Side-chain requirements of a nanobody against a Burkholderiaceae surface antigen domain

A binder at this site must satisfy several kinds of chemistry at once. The target, a surface antigen domain-containing protein from Burkholderiaceae, presents a helix of mostly small and aliphatic residues, strands that mix aromatic rings with arginines, and loops with exposed backbone. Nonpolar surface has to be covered without leaving the neighbouring polar groups short of partners.

The target sequence is MTRHPLLRTTLLCAALLAPAAPAFAYLDTFIHGTVIGNMSQKESASLAQSVGKVLNDGTDGTMAPWTSPAQGKRKPIEGQLTPLRSKTDKGQSCRQLKMQLRRADQEDNWTGWFCKQSDGRWRSRKVADD

The starting nanobody is EVQLVESGGGQVETGGSLRLSCQASGSTDTPWFMAWFRQRPGKEREFVATINFDTGKTTYGSSVKGRFTISRDNAKSTVYLQMNSLKPEDTAVYYCYALGEWGSSWGQGTQVTVSS

Co-folded model of the target and the binder:
């Protein structure tokens, strides 16, 4: 006669926490960001120099920090510049760069490819994926 | 330093369309990004649209999404902003922006006025 083992099936909804990171590495978004739009010329020139240094000297997968130069009472921008991949494309050395910028509560994120030109300059362009 | 030359601003009735253009000149450097910002009367400058030259990916401000389209000329450092279904609240000075190895550049701005 009748059994009642109350199995409390604690369906913990194990939320399937897929790692969200790699599929979104290509999101270019200024959706919430006014960081780039509010940069001074001094700040943007400093960022461009740091991008060039990371593209020339950085190790894939290694984040290089950048902080904007002091400029009066302007709150600093903190940046994270990470080369993600390197390949040769159309005879050029190319690198994929992730750039994350934050000033106060505003954040910009960008990911894209740069290819080294014969004059040593880096140019943003499409690079075919393998 | 790269100079940005904007064109295509003007006055239009509500529901109308305008197309803005911005061309980078004065340097052989290709921008990494080009974007449109605007400043409405009495408001802070706000993001409108950008296009990534590497991926072709576009991003829009929430107030213009579905009505404005940013595009580029692949052979030139030029961007366009097609503005459709214009509203009086789109009245603003529209600025072109470029970021590249030189740093950043802003255009002088072009006025867009949307009348009732």
């Amino acid at each position: 006669m009748t059994r009642h083992p109350l199995l409390r099936t604690t369906l913990l909804c194990a939320a399937l926490l897929a790692p969200a990171a790699p599929a979104f590495a290509y999101l270019d978004t200024f959706i919430h960001g006014t960081v780039i739009g509010n940069m001074s010329q001094k700040e943007s020139a400093s960022l461009a120099q740091s991008v060039g240094k990371v593209l020339n000297d950085g190790t894939d997968g290694t984040m290089a920090p950048w902080t904007s130069p002091a400029q009066g009472k302007r709150k600093p921008i903190e940046g994270q510049l990470t080369p993600l991949r390197s390949k040769t494309d159309k005879g050029q050395s190319c690198r994929q760069l992730k750039m994350q910028l934050r000033r106060a509560d505003q954040e910009d994120n960008w990911t894209g490819w740069f290819c080294k030109q014969s004059d040593g300059r880096w140019r943003s362009r499409k690079v075919a994926d393998d | 330093e790269v100079q940005l030359v904007e064109s295509g601003g003007g006055q239009v009735e509500t529901g109308g369309s305008l197309r803005l253009s911005c061309q980078a000149s004065g340097s052989t450097d290709t921008p990494w990004f080009m974007a449109w910002f605007r400043q409405r009367p009495g408001k802070e400058r706000e993001f409108v649209a950008t296009i990534n030259f590497d991926t072709g990916k576009t991003t829009y401000g929430s107030s213009v999404k579905g009505r404005f389209t940013i595009s580029r000329d692949n052979a030139k450092s030029t961007v366009y902003l097609q503005m459709n279904s214009l509203k009086p609240e789109d009245t603003a000075v529209y600025y072109c922006y470029a970021l590249g190895e030189w740093g950043s550049s802003w255009g002088q701005g072009t006025q867009v006025t949307v009348s009732s």

Residues are numbered sequentially along each chain, not by an antibody scheme. All structures, and the effect of every mutation, come from computational prediction and have not been measured.

The first mutant has serine in place of Thr30, leucine in place of Phe53 and glutamine in place of Ser104, and is predicted to gain greatly in affinity. Position 30, in CDR1, only grazes target Arg123 before and after, and position 53, in CDR2, makes no lasting contact. In CDR3, Ser104 hydrogen-bonds to target Gln41 and Ser44, whereas the longer Gln104 lies against Ser44, keeps a backbone bond to it and reaches the backbone of Met39. That reach may help, but the three mutations cannot be credited separately. All are carried forward.

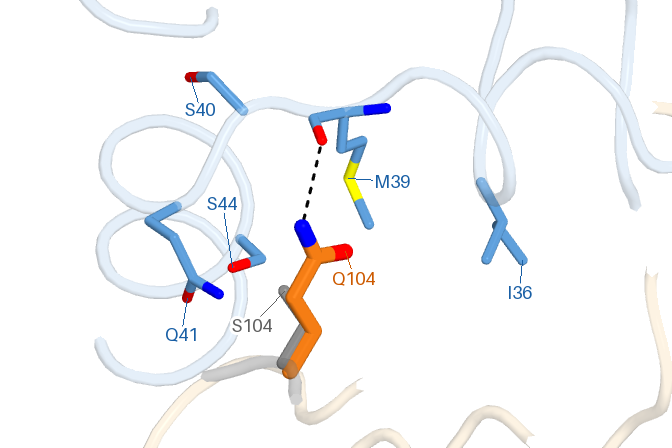
Glutamine in place of Ser104 near target Met39, Gln41 and Ser44, with the old side chain gray, the new one orange and the target blue. Throughout, dashed lines are the polar contacts of just the one model drawn; some don't hold up in repeat predictions, and the text doesn't count them.

With phenylalanine in place of Leu99, in CDR3, predicted affinity is far higher than for the best design so far. Leucine merely brushes target Met39, Ser44, Leu47 and Met99, while the ring packs against Met39, Ser44, Leu47 and Ala48. It probably fills a largely nonpolar space along the helix, outweighing a lost contact between binder Phe47 and target Gly33. The mutation is kept.

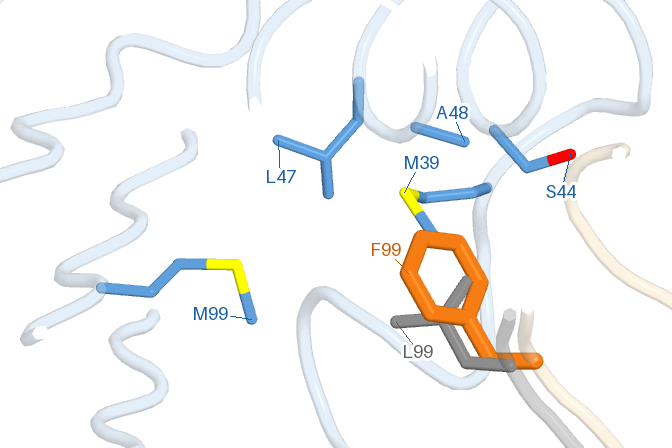
Phenylalanine in place of Leu99, with target Met39, Ser44, Leu47, Ala48 and Met99.

Introduced together, leucine in place of Ser30, glutamate in place of Phe99 and threonine in place of Gln104 are expected to impair binding severely. No reliable pose emerges. A carboxylate would be costly to bury where the ring sat, and threonine may be too short to reach target Met39, but no single mutation can be blamed.

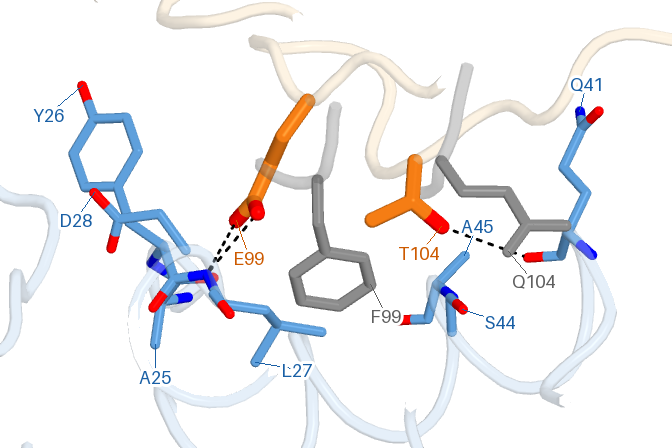
Glutamate in place of Phe99 and threonine in place of Gln104, with target Ala25 to Asp28, Gln41, Ser44 and Ala45.

The mutant with serine in place of Trp32 is predicted to lose much of its affinity. This CDR1 tryptophan spans helix and strands, resting on target Ala48, Val51, Phe114 and Ser124 and hydrogen-bonding to the backbone of Trp122. Serine could cover little of that surface, which may be why the complex cannot be modelled with confidence.

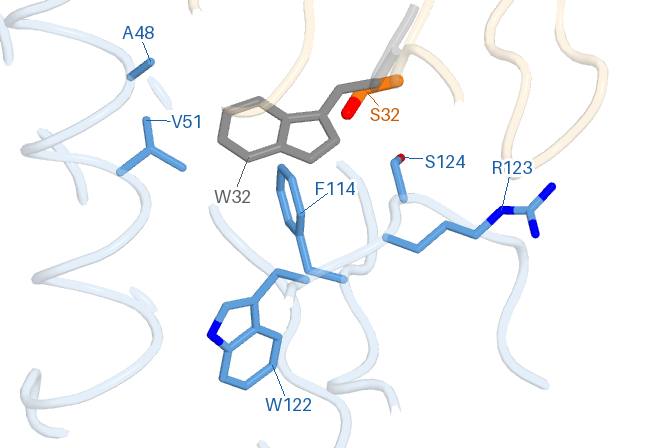
Serine in place of Trp32, laid onto the earlier pose, with target Ala48, Val51, Phe114, Trp122 and Ser124.

For leucine in place of Asp54, in CDR2, computed affinity is lower than for the best design so far. Aspartate lies against target Arg125. Leucine retains that contact and adds Ser124, and binder Phe47 regains target Gly33. The extra packing does not pay, perhaps because an acid better suits the surroundings of target Arg125 and Lys126. Aspartate stays.

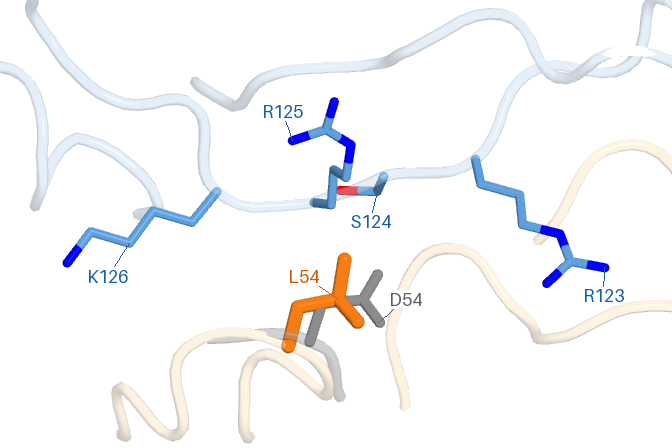
Leucine in place of Asp54, with target Arg123, Ser124, Arg125 and Lys126.

Swapped into the best design so far, isoleucine in place of Phe33 boosts predicted binding. This CDR1 position trades contact with target Ile36 for contact with Trp110, and the compact, branched side chain may fit better against that indole. Elsewhere, binder Ser30 settles against target Arg123, while binder Glu101 loses its packing on Arg121. The isoleucine is carried forward.

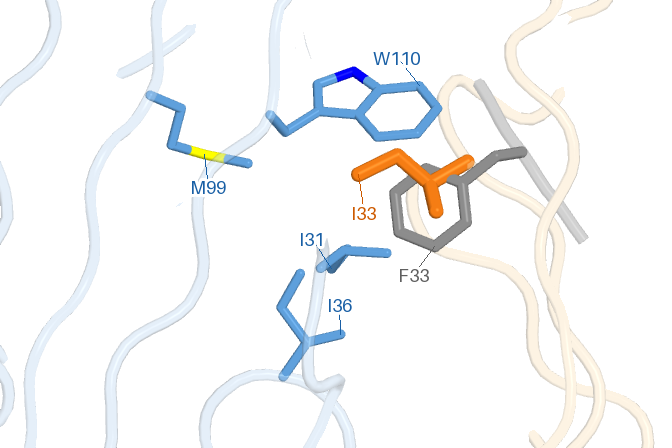
Isoleucine in place of Phe33, with target Ile31, Ile36, Met99 and Trp110.

The mutant with histidine in place of Trp32 suffers a large loss of predicted affinity and has no dependable pose. Histidine offers a ring and a hydrogen-bond donor, but it is smaller and more polar than tryptophan, and probably cannot span target Ala48, Val51 and Phe114.

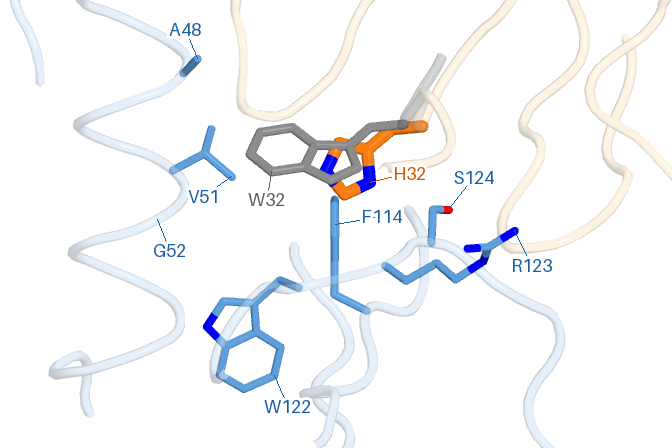
Histidine in place of Trp32, laid onto the earlier pose, with target Ala48, Val51, Phe114 and Trp122.

With arginine in place of Ser30, histidine in place of Phe99 and alanine in place of Gly100, modelled affinity is far lower than for the best design so far. The pose is again uncertain. Arginine would bring like charge toward target Arg123, histidine would put polarity beside Met39 and Leu47, and alanine might crowd Ala48, which the glycine skims. Any of these could contribute.

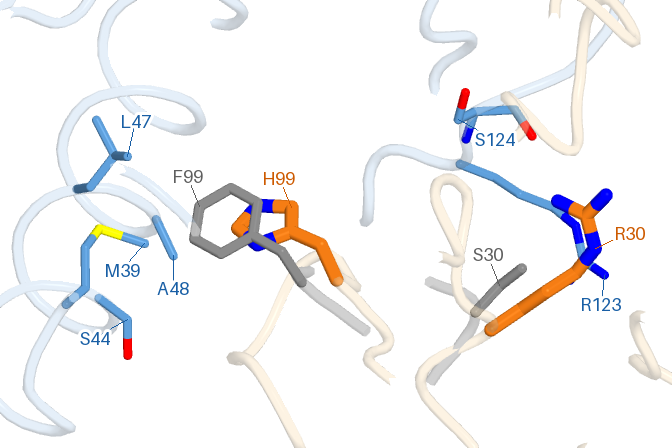
Histidine in place of Phe99 and arginine in place of Ser30, laid onto the earlier pose, with target Met39, Leu47, Ala48 and Arg123.

On its own, tyrosine in place of Trp32 is predicted to impair binding greatly. It still rests on target Phe114 and Ser124, but loses Ala48, Val51 and the bond to Trp122. Binder Thr28, Ser30 and Phe99 also let go of target Arg121, Arg123 and Met39, respectively. Taken with serine and histidine, this suggests that the full indole is needed to bridge helix and strands.

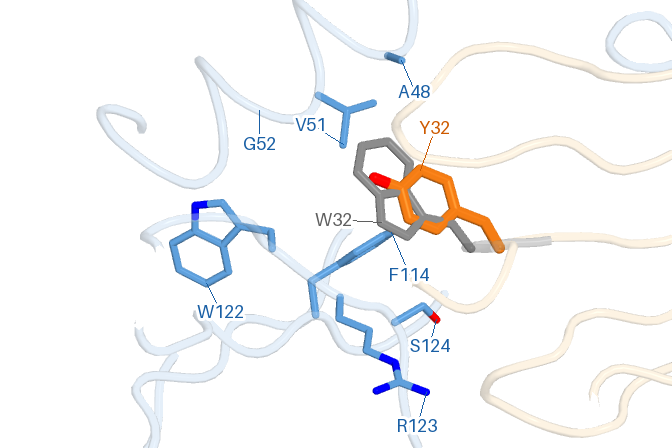
Tyrosine in place of Trp32, with target Ala48, Val51, Phe114, Trp122 and Ser124.

The mutant with lysine in place of Tyr97 is expected to lose affinity heavily, and cannot be placed reliably on the target. Tyr97, at the base of CDR3, packs against target Ile36. A flexible, charged chain is presumably a poor substitute for a flat ring on this nonpolar loop residue.

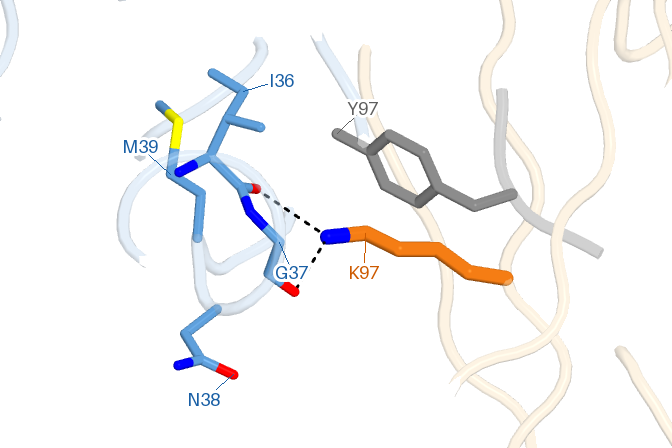
Lysine in place of Tyr97, with target Ile36, Gly37, Asn38 and Met39.

For tyrosine in place of Gly103, in CDR3, predicted affinity falls far below that of the best design so far. Glycine only lightly touches target Ser44, Ala45 and Ala48, and the mutant has no trustworthy pose. The loop may pass too close to the helix to admit a side chain.

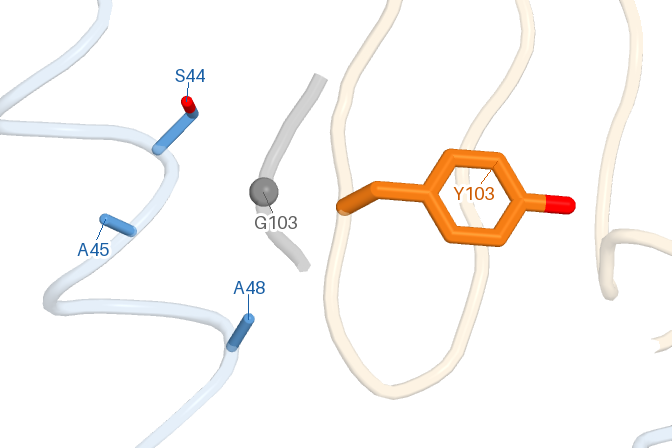
Tyrosine in place of Gly103, laid onto the earlier pose, with target Ser44, Ala45 and Ala48.

Placed in the best design so far, tyrosine in place of Phe99 weakens computed binding. The ring keeps all four packing partners and adds hydrogen bonds to the backbone of target Ser44 and Ala48, while binder Glu101 regains Arg121. Helical backbone groups usually bond to one another already, so these bonds may not repay the cost of burying a hydroxyl. Phenylalanine is retained.

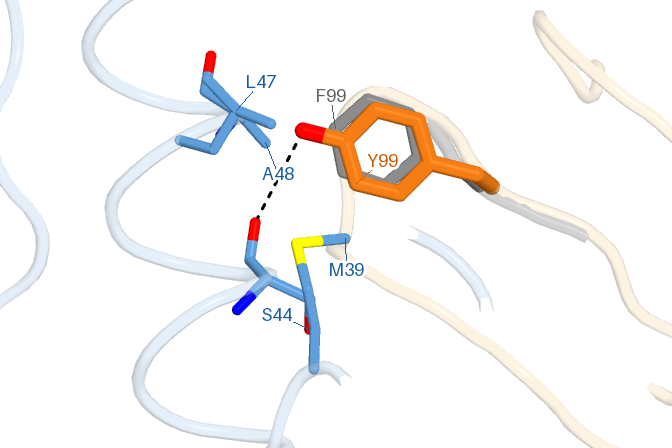
Tyrosine in place of Phe99, with target Met39, Ser44, Leu47 and Ala48.

The mutant with alanine in place of Gly103 is predicted to lose affinity. The binder adopts a different pose, in which Ala103 has no steady partner on the target. Even a methyl group seems disruptive, either through crowding or because the loop needs a backbone shape that favors glycine.

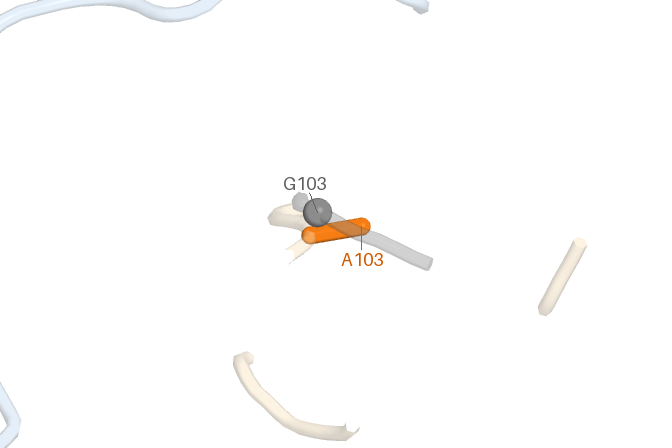
Alanine in place of Gly103, with the earlier binder laid onto the new pose and no target residue near enough to draw.

With phenylalanine in place of Gly103, modelled affinity is far lower than for the best design so far, and no convincing pose is found. Since this ring fares much as tyrosine does, bulk beside target Ser44, Ala45 and Ala48 is a likelier cause than the hydroxyl.

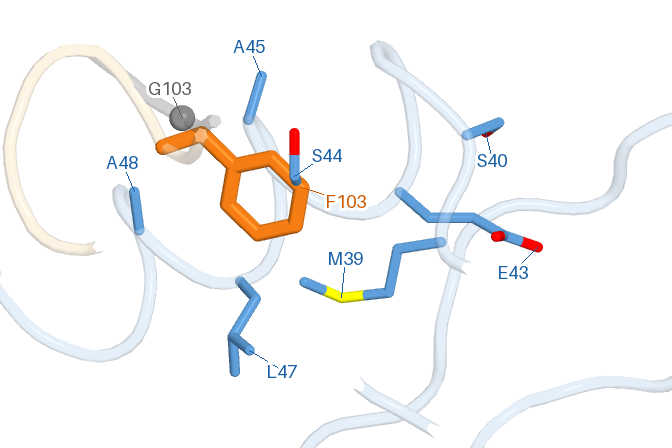
Phenylalanine in place of Gly103, laid onto the earlier pose, with target Ser44, Ala45, Ala48 and their neighbours.

Swapped into the best design so far, isoleucine in place of Pro31 is predicted to boost binding. Both residues scarcely reach target Ser124, so direct contact does not explain the gain. Removing proline may let CDR1 resettle: binder Asp29 moves its salt bridge from target Arg121 to Arg123, and binder Glu101 packs on Arg121, while binder Thr28 and Ser30 lose their contacts with these arginines. The mutation is kept.

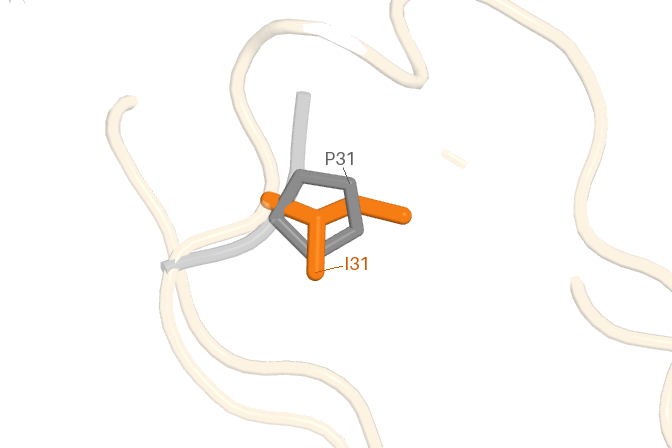
Isoleucine in place of Pro31, with no target residue near enough to draw.

This mutant is the best overall, with a confidently modelled interface and far stronger predicted binding than the starting nanobody. It carries the new residues Ser30, Ile31, Ile33, Leu53, Phe99 and Gln104.

Its sequence is EVQLVESGGGQVETGGSLRLSCQASGSTDSIWIMAWFRQRPGKEREFVATINLDTGKTTYGSSVKGRFTISRDNAKSTVYLQMNSLKPEDTAVYYCYAFGEWGQSWGQGTQVTVSS

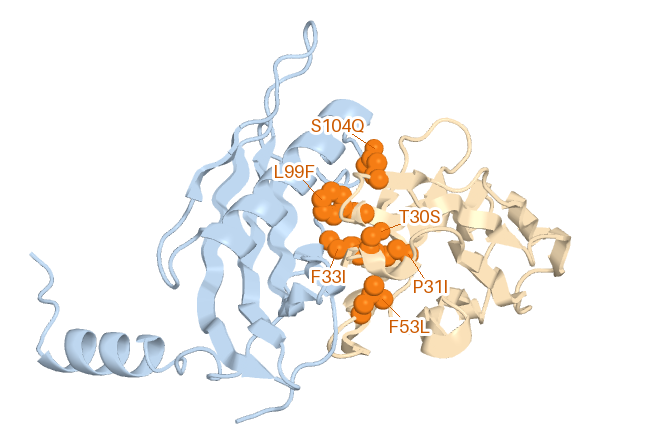
The whole final complex, with the target pale blue, the binder pale orange and the side chains that differ from the start as orange spheres.

The predictions favor an interface carried by aromatic binder residues: tryptophan at 32 across target Ala48, Val51 and Phe114, phenylalanine at 99 against Met39 and the helix, and tyrosine at 97 on Ile36. Isoleucine suits binder position 33, beside target Trp110, and is preferred to proline at 31. Around this core, the favored design sets its Asp29, Asp54 and Glu101 by target Arg123, Arg125 and Arg121, and its Gln104 by the Met39 backbone, although only Asp54 among these is tested alone. The changes to avoid in the binder are a smaller residue at 32, a polar group at 99, lysine at 97, leucine at 54 and any side chain at 103, where glycine runs along the helix.